# An antibody Fv against a gammaproteobacterial carrier domain

The binder covered a helical face of a carrier domain-containing protein from Gammaproteobacteria, together with the loops beside it. This surface offered a patch of hydrophobic side chains, bordered by glutamates and small polar residues. All complexes described here were models, and every binding outcome was computed from them rather than measured.

Target: MENVIRSYLNDLLEMDTETLQDDNNLIEYGLNSLALMFILEKLSARTKKKLNYADFVNNPTIKDWVNIIARAQQM

Starting Fv: VH: QVKLVESGGGVVQPGRSLRLSCEASGFTLSNYFMHWVRQAPGKGLEWVAVITEDGTFKYYADSVKGRFTISRDNSKNTVFMQMDSLRAEDTAVYYCHRDGVRMPQEAQYWGQGTLVTVSS VL: DIQMTQSPSTLSASVGDRVTITCRASQSVRTNLAWYQQKAGKAPKLLIYKASSLQSGVPSRFSGSGSETDFTLTISSLQPDDVATYYCQQYLFLPWTFGQGTKVEIK

Folding the sequences together gives this model.
């Protein structure tokens, strides 16, 4: 899952996401509302789960996103 | 040629409903996020709602949340906004607007707008 | 919500003048700022995105600058075709918010 998220971020951020730590605040690295909604739609389609924008925007790190998705997949 | 045409505006009493349509041509609607933006007569622009490419995610301004529903039918190249429980402060020209998530410069198209007037 | 405040509300200048419009965000929007031009009875037209990038087909007399909270739209030499209302807009966070507008007139 982390590699999938990093792949989407590579498409949307103007940086090499291999240099991101999984606890870096993605907003500080150029993530905006449209890019976030794009990633949410792709992740929801891949996981077959409806993810929540508020959970992602309020916890804008790769680590937190992985955990949010893992919880959704256990339900 | 990219074109967006809004329709469905009119004059209605408070508490009534209207459904707006935005018909797209010249591009594949399912590749774009779509927005509604409104402008009260003589006032500034107010963003209202956004819908993602396949419609999985929708987000609303607090002023309309619970009353308005954005939707899309990509097979008809059309975006909708169902407006329920209309209030006088909803009086505005409503624009649909295409967005380019990956390439902001690609998605700058607006319709001509449709007027909604809510008065008793 | 992020508030966007434009200054001035109305601006009157002569053809050929340099015109400056400012926009201040209530918190940092980094470079997620657009400028729109709206002529009477028409839909808004995008001029500038990402604070300083000129949209294709927009005359080069338009330029944008700034980051974080303080932004400027400049018209280097005002033309009659530039009579319009100008709006800044942030797109870092939902809800998107616009400035209240600046009406530009020619003396």
């Amino acid at each position: 899952m982390e590699n999938v998220i990093r792949s989407y971020l590579n498409d949307l951020l103007e940086m090499d996401t291999e240099t991101l730590q999984d606890d870096n605040n993605l907003i500080e690295y150029g993530l905006n509302s449209l890019a976030l909604m794009f990633i949410l739609e792709k992740l929801s389609a891949r996981t077959k789960k409806k993810l929540n924008y508020a959970d992602f925007v309020n916890n804008p790190t790769i680590k937190d996103w992985v955990n949010i998705i893992a919880r959704a997949q256990q339900m | 040629q990219v074109k967006l045409v809004e329709s469905g505006g009119g004059v209605v009493q408070p508490g009534r409903s209207l459904r707006l349509s935005c018909e797209a041509s010249g591009f594949t609607l399912s590749n774009y996020f779509m927005h509604w933006v409104r402008q009260a007569p003589g006032k500034g622009l107010e963003w209202v709602a956004v819908i993602t490419e396949d419609g999985t995610f929708k987000y609303y301004a607090d002023s309309v949340k619970g009353r308005f529903t954005i939707s899309r039918d990509n097979s008809k190249n059309t975006v909708f906004m169902q407006m329920d429980s209309l209030r006088a402060e909803d009086t505005a020209v409503y624009y649909c607007h295409r967005d380019g998530v990956r390439m902001p410069q690609e998605a700058q198209y607006w319709g001509q707008g449709t007027l909604v007037t809510v008065s008793s | 919500d992020i508030q966007m405040t434009q200054s001035p509300s109305t601006l009157s200048a002569s053809v050929g003048d340099r015109v400056t419009i400012t926009c201040r965000a209530s918190q940092s929007v980094r470079t997620n700022l657009a400028w729109y031009q709206q002529k009477a009875g028409k839909a808004p037209k995008l001029l500038i995105y990402k604070a300083s990038s000129l949209q294709s087909g927009v005359p080069s007399r338009f330029s944008g600058s700034g980051s974080e909270t303080d932004f400027t739209l400049t018209i280097s030499s005002l033309q009659p075709d530039d009579v319009a209302t100008y709006y800044c807009q942030q797109y870092l966070f939902l809800p998107w918010t616009f400035g209240q507008g600046t009406k530009v007139e020619i003396k």

Binder residues are labelled VH or VL and numbered sequentially along each chain, not by an antibody scheme. Residues without a chain label belong to the target. In each round, a script mutated the running best, and the variant was compared with it.

## The surface around Met37 and Tyr53

Round 1 combined VH Y59L in CDR-H2 with VL L94F in CDR-L3. VH Tyr59 had packed against Tyr53, and VL Leu94 against Ser33, Met37 and Tyr53. The pair was favored by the calculation and became the running best. VL Phe94 kept the same partners, while VH Leu59 touched Met37 as well as Tyr53. The larger ring may have filled this hydrophobic site better, although neither mutation was tested alone.

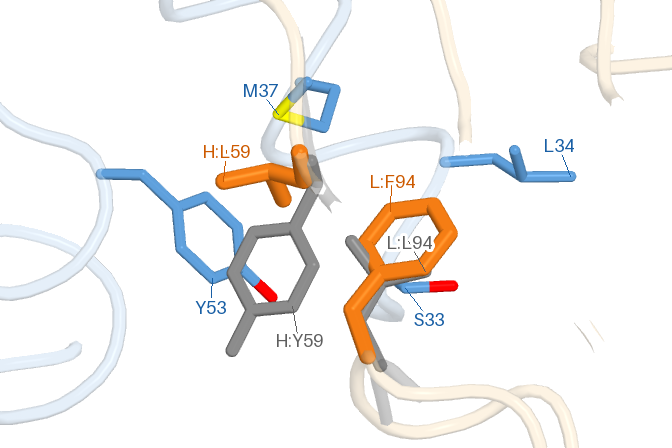
VL L94F and VH Y59L near Ser33, Leu34, Met37 and Tyr53, with old side chains gray, new ones orange and target residues blue. Each close-up shows one of several predicted models, with close polar atoms joined by dashes; the text follows the consensus of the predictions, so the two can differ.

Round 2 introduced VH F57L and VL Y91R. VH Phe57 had rested on Leu40, Glu41, Ser44 and Leu51, and VL Tyr91 had made a backbone hydrogen bond to Ser33. Predicted affinity was about the same, and the running best stood. The leucine no longer reached Ser44 or Leu51, and the arginine only grazed the target. New backbone bonds from VL Leu92 and VL Phe94 to Ser33 may have compensated.

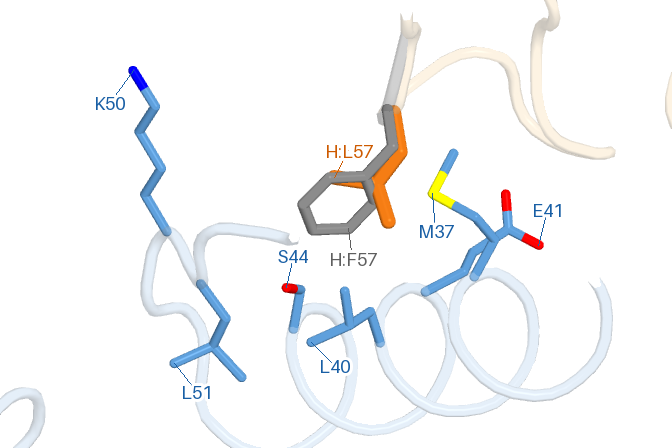
VH F57L beside Leu40, Glu41, Ser44 and Leu51.

## Glu41 and the Ser33 region

Round 3 paired VH D54E with VH L59Y, a return to the original tyrosine. VH Asp54 had contacted Glu41 through a backbone hydrogen bond and packing, with their negative charges close together; VH Leu59 had touched Met37 and Tyr53. The mutations were predicted to stabilize the complex, and both were carried forward. VH Glu54 kept the bond and packing without the close charge, and VH Gly55 and VH Thr56 gained backbone bonds to Glu41. The longer side chain plausibly eased repulsion, though VH Tyr59, which kept the leucine's partners, may also have contributed.

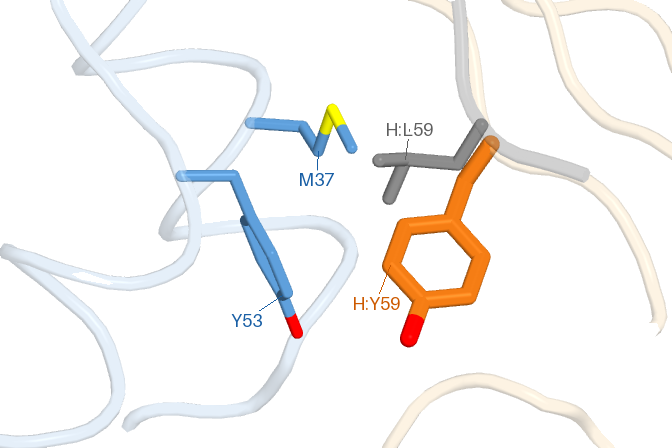
VH L59Y next to Met37 and Tyr53.

Round 4 made VH T52I, VH E54H and VL L92G. VH Thr52 had packed on Met37 and Glu41 and hydrogen-bonded to the latter, as had the backbone of VH Glu54. VL Leu92 had lain against Asn32 and bonded to Ser33. Predicted affinity was far lower, and the variant was discarded. Isoleucine lacked the threonine's hydroxyl, histidine scarcely reached Glu41, and the neighboring backbone bonds to Glu41 disappeared. Loss of this network was a likely cause, alongside the glycine's lost packing on Asn32.

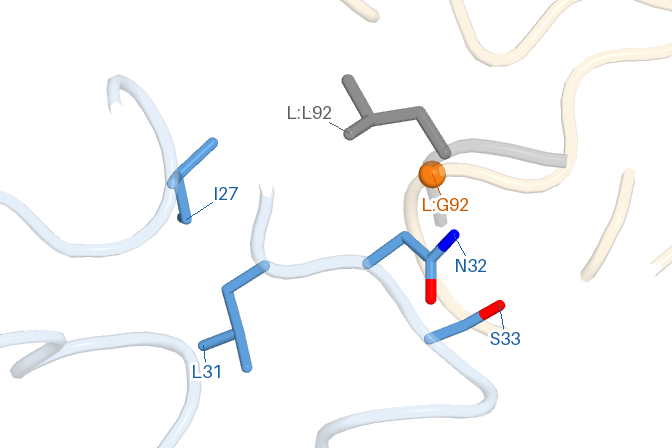
VL L92G near Ile27, Leu31, Asn32 and Ser33.

Round 5 tested VH R102N, VL L92I and VL F94L. VH Arg102, in CDR-H3, had only brushed Asp11, Leu12 and Phe38. VL Leu92 had engaged Asn32 and Ser33, while VL Phe94 had bonded to Ser33 and packed on it, Leu34 and Met37. The predicted effect was negative, so none was kept. The asparagine remained marginal, VL Ile92 left Asn32, and VL Leu94 touched Tyr53 but lost Leu34 and the Ser33 bond. A looser fit of CDR-L3 probably mattered most.

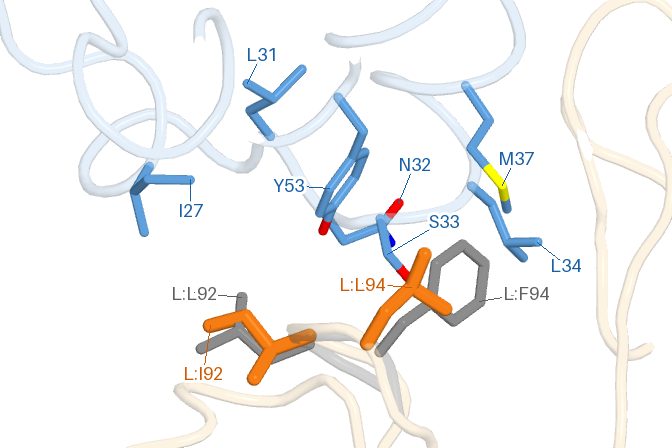
VL F94L and VL L92I around Asn32, Ser33, Leu34, Met37 and Tyr53.

## The rim of the site and the Phe38 patch

Round 6 brought together VH R102E and VL R30Y. The former arginine had been peripheral, whereas VL Arg30, in CDR-L1, had packed on Ile27 and Glu28 and bonded to the Glu28 backbone. The calculation showed no clear preference, and the running best was retained. Tyrosine preserved the packing without the bond, and the glutamate barely met Asn32. Neither positive charge appeared essential.

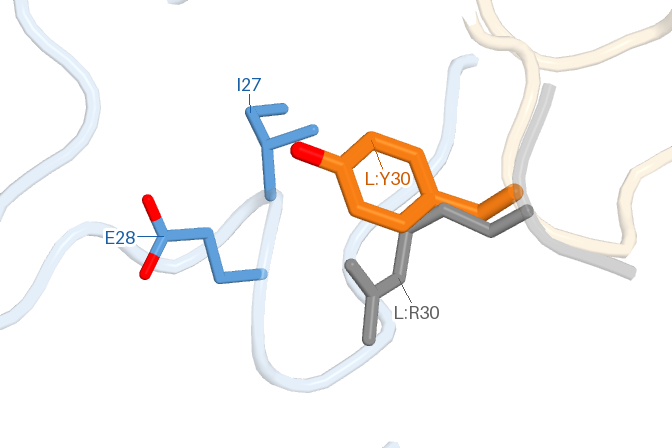
VL R30Y against Ile27 and Glu28.

Round 7 applied VH F57Y and VH V101I. VH Phe57 had covered Met37, Leu40, Glu41, Ser44 and Leu51, and VH Val101 had touched Leu34 and Phe38. The predicted effect was neutral, and neither was adopted. Tyrosine added contact with Lys50 and a hydrogen bond to the Leu51 backbone, but isoleucine held no stable contact. Gain and loss may have cancelled, or both may have been small.

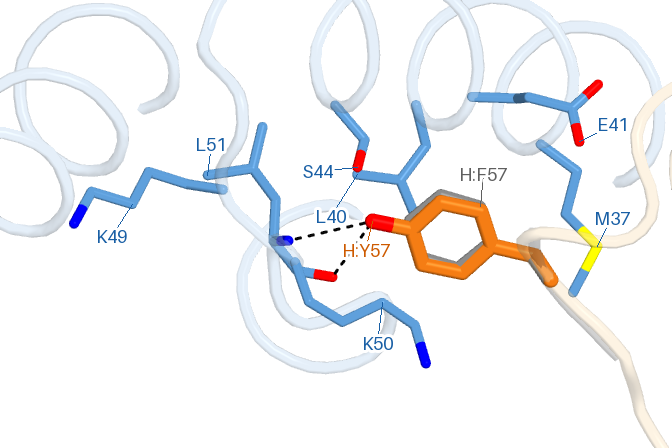
VH F57Y among Met37, Leu40, Glu41, Ser44, Lys50 and Leu51.

Round 8 comprised VH F33W, VL K50G and VL L92V. VH Phe33, in CDR-H1, had sat on Leu34, Met37 and Phe38; VL Lys50 had formed a salt bridge with Glu14; and VL Leu92 had met Asn32 and Ser33. The set was strongly disfavored by the calculation and dropped. No reliable binding arrangement emerged, so new contacts could not be assigned. Crowding by tryptophan, removal of the salt bridge and the shorter valine were all possible causes.

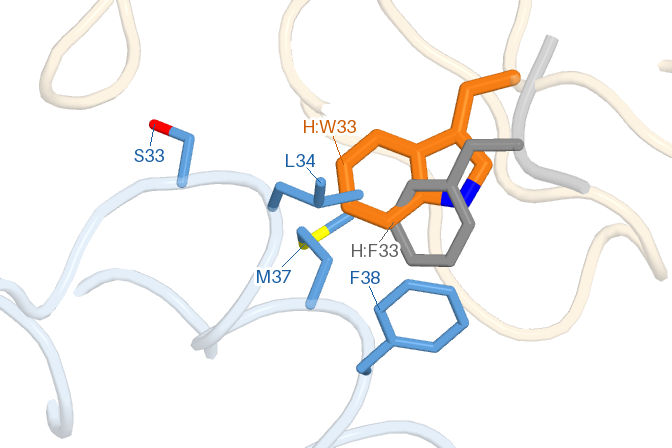
VH F33W with Ser33, Leu34, Met37 and Phe38.

Round 9 joined VH F57W to VL R30D. The phenylalanine had spanned the surface from Met37 to Leu51, and the arginine had held Ile27 and Glu28. The pair was predicted to destabilize the complex greatly and was rejected. Tryptophan exchanged Ser44 for Lys50, while aspartate made no lasting contact. Because tyrosine had been tolerated at VL position 30, lost packing or repulsion from Glu28 seemed likelier than a need for positive charge. The bulky tryptophan could also have been responsible.

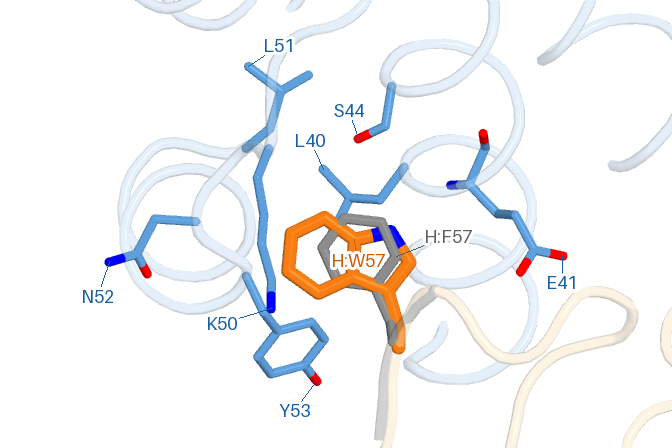
VH F57W near Leu40, Glu41, Ser44, Lys50 and Leu51.

Round 10 examined VH E53Q and VH V101M. VH Glu53 had packed on Phe38 and made a backbone bond to Glu41, close to its like charge; VH Val101 had touched Leu34 and Phe38. Predicted affinity was essentially unchanged, leaving the running best in place. Glutamine kept those contacts without the charge, but methionine found no steady partner. Any electrostatic relief may have been offset by lost packing.

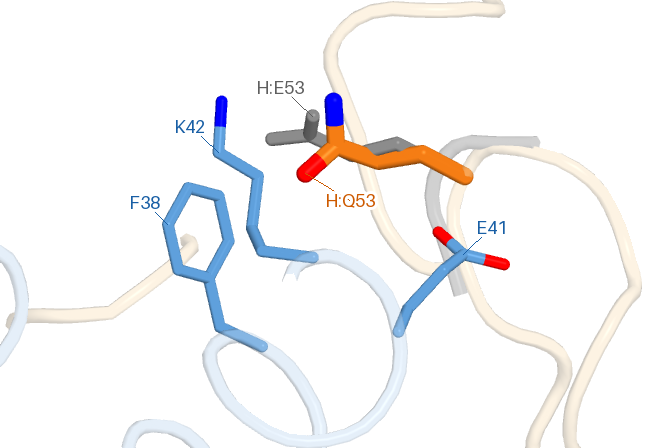
VH E53Q beside Phe38, Glu41 and Lys42.

## Leu34 and the neighboring surface

Round 11 combined VH V101P, VL Y91G and VL W96L. VH Val101 had contacted Leu34 and Phe38, VL Tyr91 had by then only skimmed Asn32, and VL Trp96 had packed on Leu34. The predicted effect was positive, and all three entered the running best. Proline reached Leu12 and Ala35 in addition to Leu34 and Phe38. VL Leu96 stayed on Leu34, and VL Gly91 remained marginal. The compact, rigid proline may have fitted where longer chains had not, perhaps helped by the removal of two bulky VL rings.

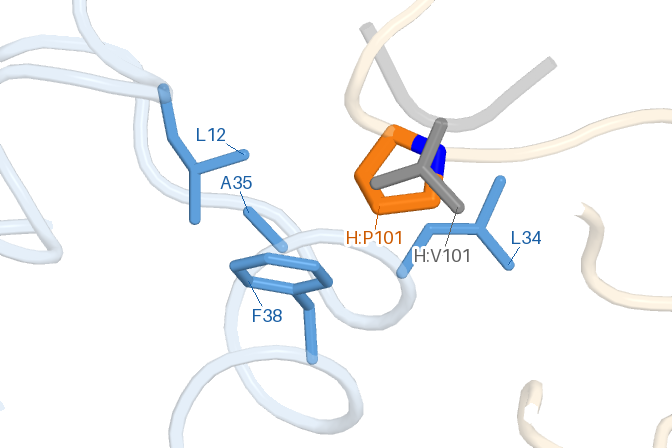
VH V101P amid Leu12, Leu34, Ala35 and Phe38.

Round 12 revisited VH F57Y, now with VL L96F. VH Phe57 had retained its patch between Met37 and Leu51, and VL Leu96 had touched Leu34. The calculation rated the variant about level with the running best, which was kept. Tyrosine again bonded to the Leu51 backbone, and VL Phe96 added Ser33. The extra contacts did not translate into a predicted gain, possibly because the new bond merely replaced one to water.

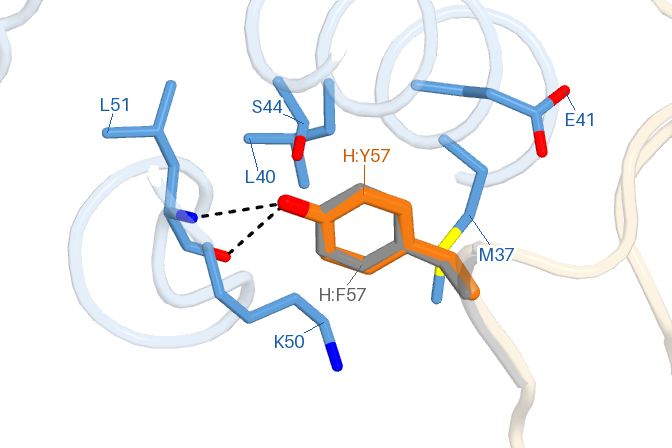
VH F57Y with Met37, Leu40, Glu41, Ser44, Lys50 and Leu51.

Round 13 introduced VH F33E and VL F94L. Both phenylalanines had packed on Leu34 and Met37, the VH ring also meeting Phe38 and the VL residue Ser33 and Tyr53. Predicted affinity fell sharply, and the variant was set aside. Glutamate traded packing on Phe38 for a bond to its backbone, and leucine retained only Tyr53. Placing a charge on the hydrophobic patch while uncovering part of it was probably costly.

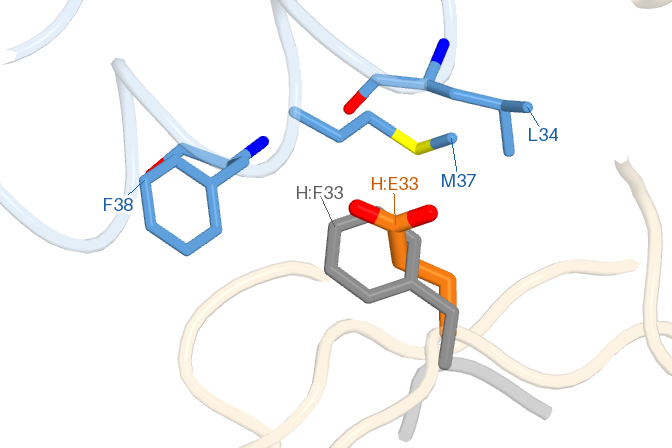
VH F33E against Leu34, Met37 and Phe38.

## The Met37 region between CDR-H2 and CDR-L3

Round 14 paired VH T52R with VL F94L. The threonine had packed on Met37 and bonded to Glu41, and the phenylalanine had covered Ser33, Leu34, Met37 and Tyr53. The predicted effect was strongly negative, and neither was retained. The model gave no trustworthy pose from which to read contacts. Although its charge complemented Glu41, arginine may have been too long for this site, and VL F94L may have added to the loss.

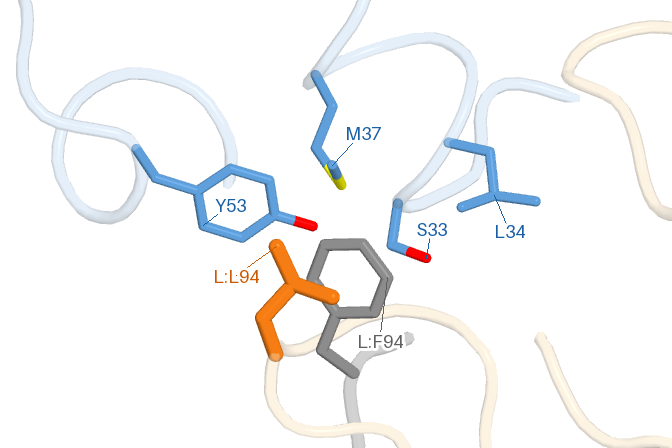
VL F94L near Ser33, Leu34, Met37 and Tyr53.

Round 15 tested VH F57Y, VH Y59I and VL L92G. VH Phe57 had occupied its usual patch, VH Tyr59 had touched Met37 and Tyr53, and VL Leu92 had engaged Asn32 and Ser33. The calculation heavily disfavored the combination, which was abandoned. VH Tyr57 bonded to Ser44 and Leu51 but left Met37, isoleucine lost Tyr53, and glycine lost Asn32 while still bonding to Ser33. Since VH F57Y had been tolerated twice, the other two mutations were the likelier causes.

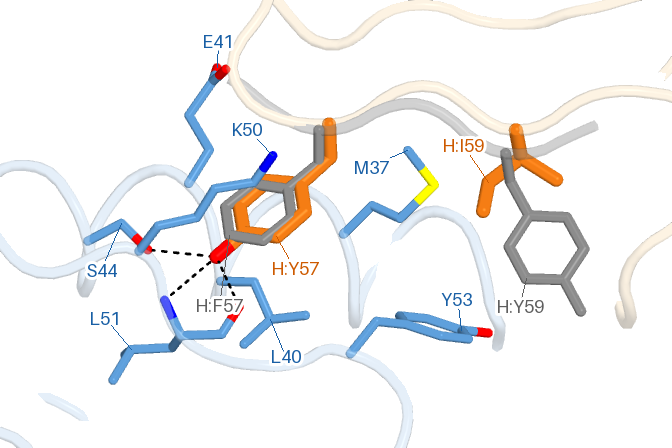
VH F57Y and VH Y59I along Met37, Leu40, Glu41, Ser44, Leu51 and Tyr53.

Round 16 made VL F94Y and VL L96T. Both original residues had packed on Leu34, with VL Phe94 also contacting Ser33, Met37 and Tyr53. Predicted affinity was lower, and the running best stood. Tyrosine gained a backbone bond to Tyr53 but lost Leu34 and the Ser33 bond, while threonine barely touched Ser33. These more polar side chains probably covered Leu34 less well.

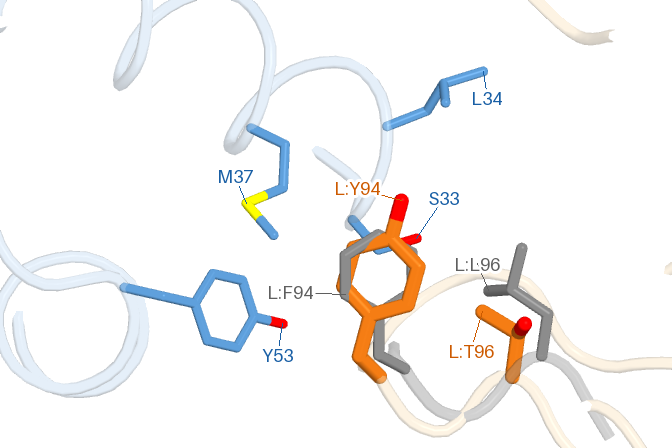
VL F94Y and VL L96T around Ser33, Leu34, Met37 and Tyr53.

## The interface as a whole

The best design came from round 11 and carried VH D54E, VH V101P, VL Y91G, VL L94F and VL W96L. Its predicted affinity was far higher than that of the starting Fv, and its interface was modelled with confidence.

Final Fv: VH: QVKLVESGGGVVQPGRSLRLSCEASGFTLSNYFMHWVRQAPGKGLEWVAVITEEGTFKYYADSVKGRFTISRDNSKNTVFMQMDSLRAEDTAVYYCHRDGPRMPQEAQYWGQGTLVTVSS VL: DIQMTQSPSTLSASVGDRVTITCRASQSVRTNLAWYQQKAGKAPKLLIYKASSLQSGVPSRFSGSGSETDFTLTISSLQPDDVATYYCQQGLFFPLTFGQGTKVEIK

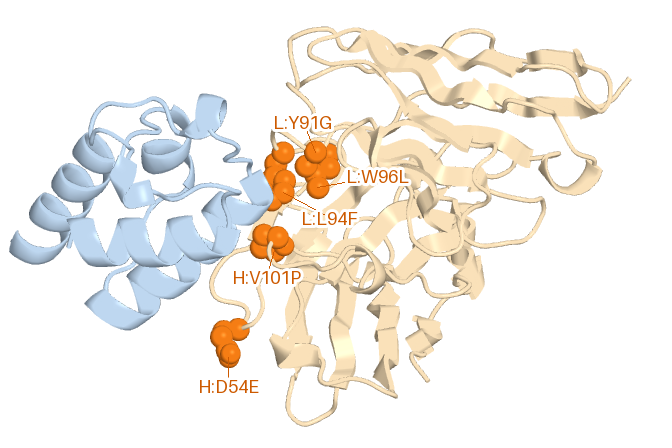
The final complex, with the target pale blue, the binder pale orange and side chains that differ from the start as orange spheres.

Although mutations were only assessed in groups, the predictions favored close hydrophobic coverage of Leu34, Met37 and Phe38. This came from phenylalanines at VH 33 and VL 94, proline at VH 101 and a nonpolar residue at VL 96. Around Glu41, they favored the small hydroxyl-bearing VH Thr52 and the backbone bonds of CDR-H2, with glutamate at VH 54. VL Leu92 against Asn32 and Ser33, VH Tyr59 on Tyr53, and the salt bridge from VL Lys50 to Glu14 completed the preferred arrangement. VH 57 tolerated phenylalanine, tyrosine or leucine, and VH 102 appeared permissive.

The calculations argued against charge or extra bulk at VH 33, isoleucine or arginine at VH 52, and more polar residues over Leu34. Variants that replaced VL Leu92, returned VL 94 to leucine, or combined tryptophan at VH 57 with an aspartate near Glu28 were also disfavored.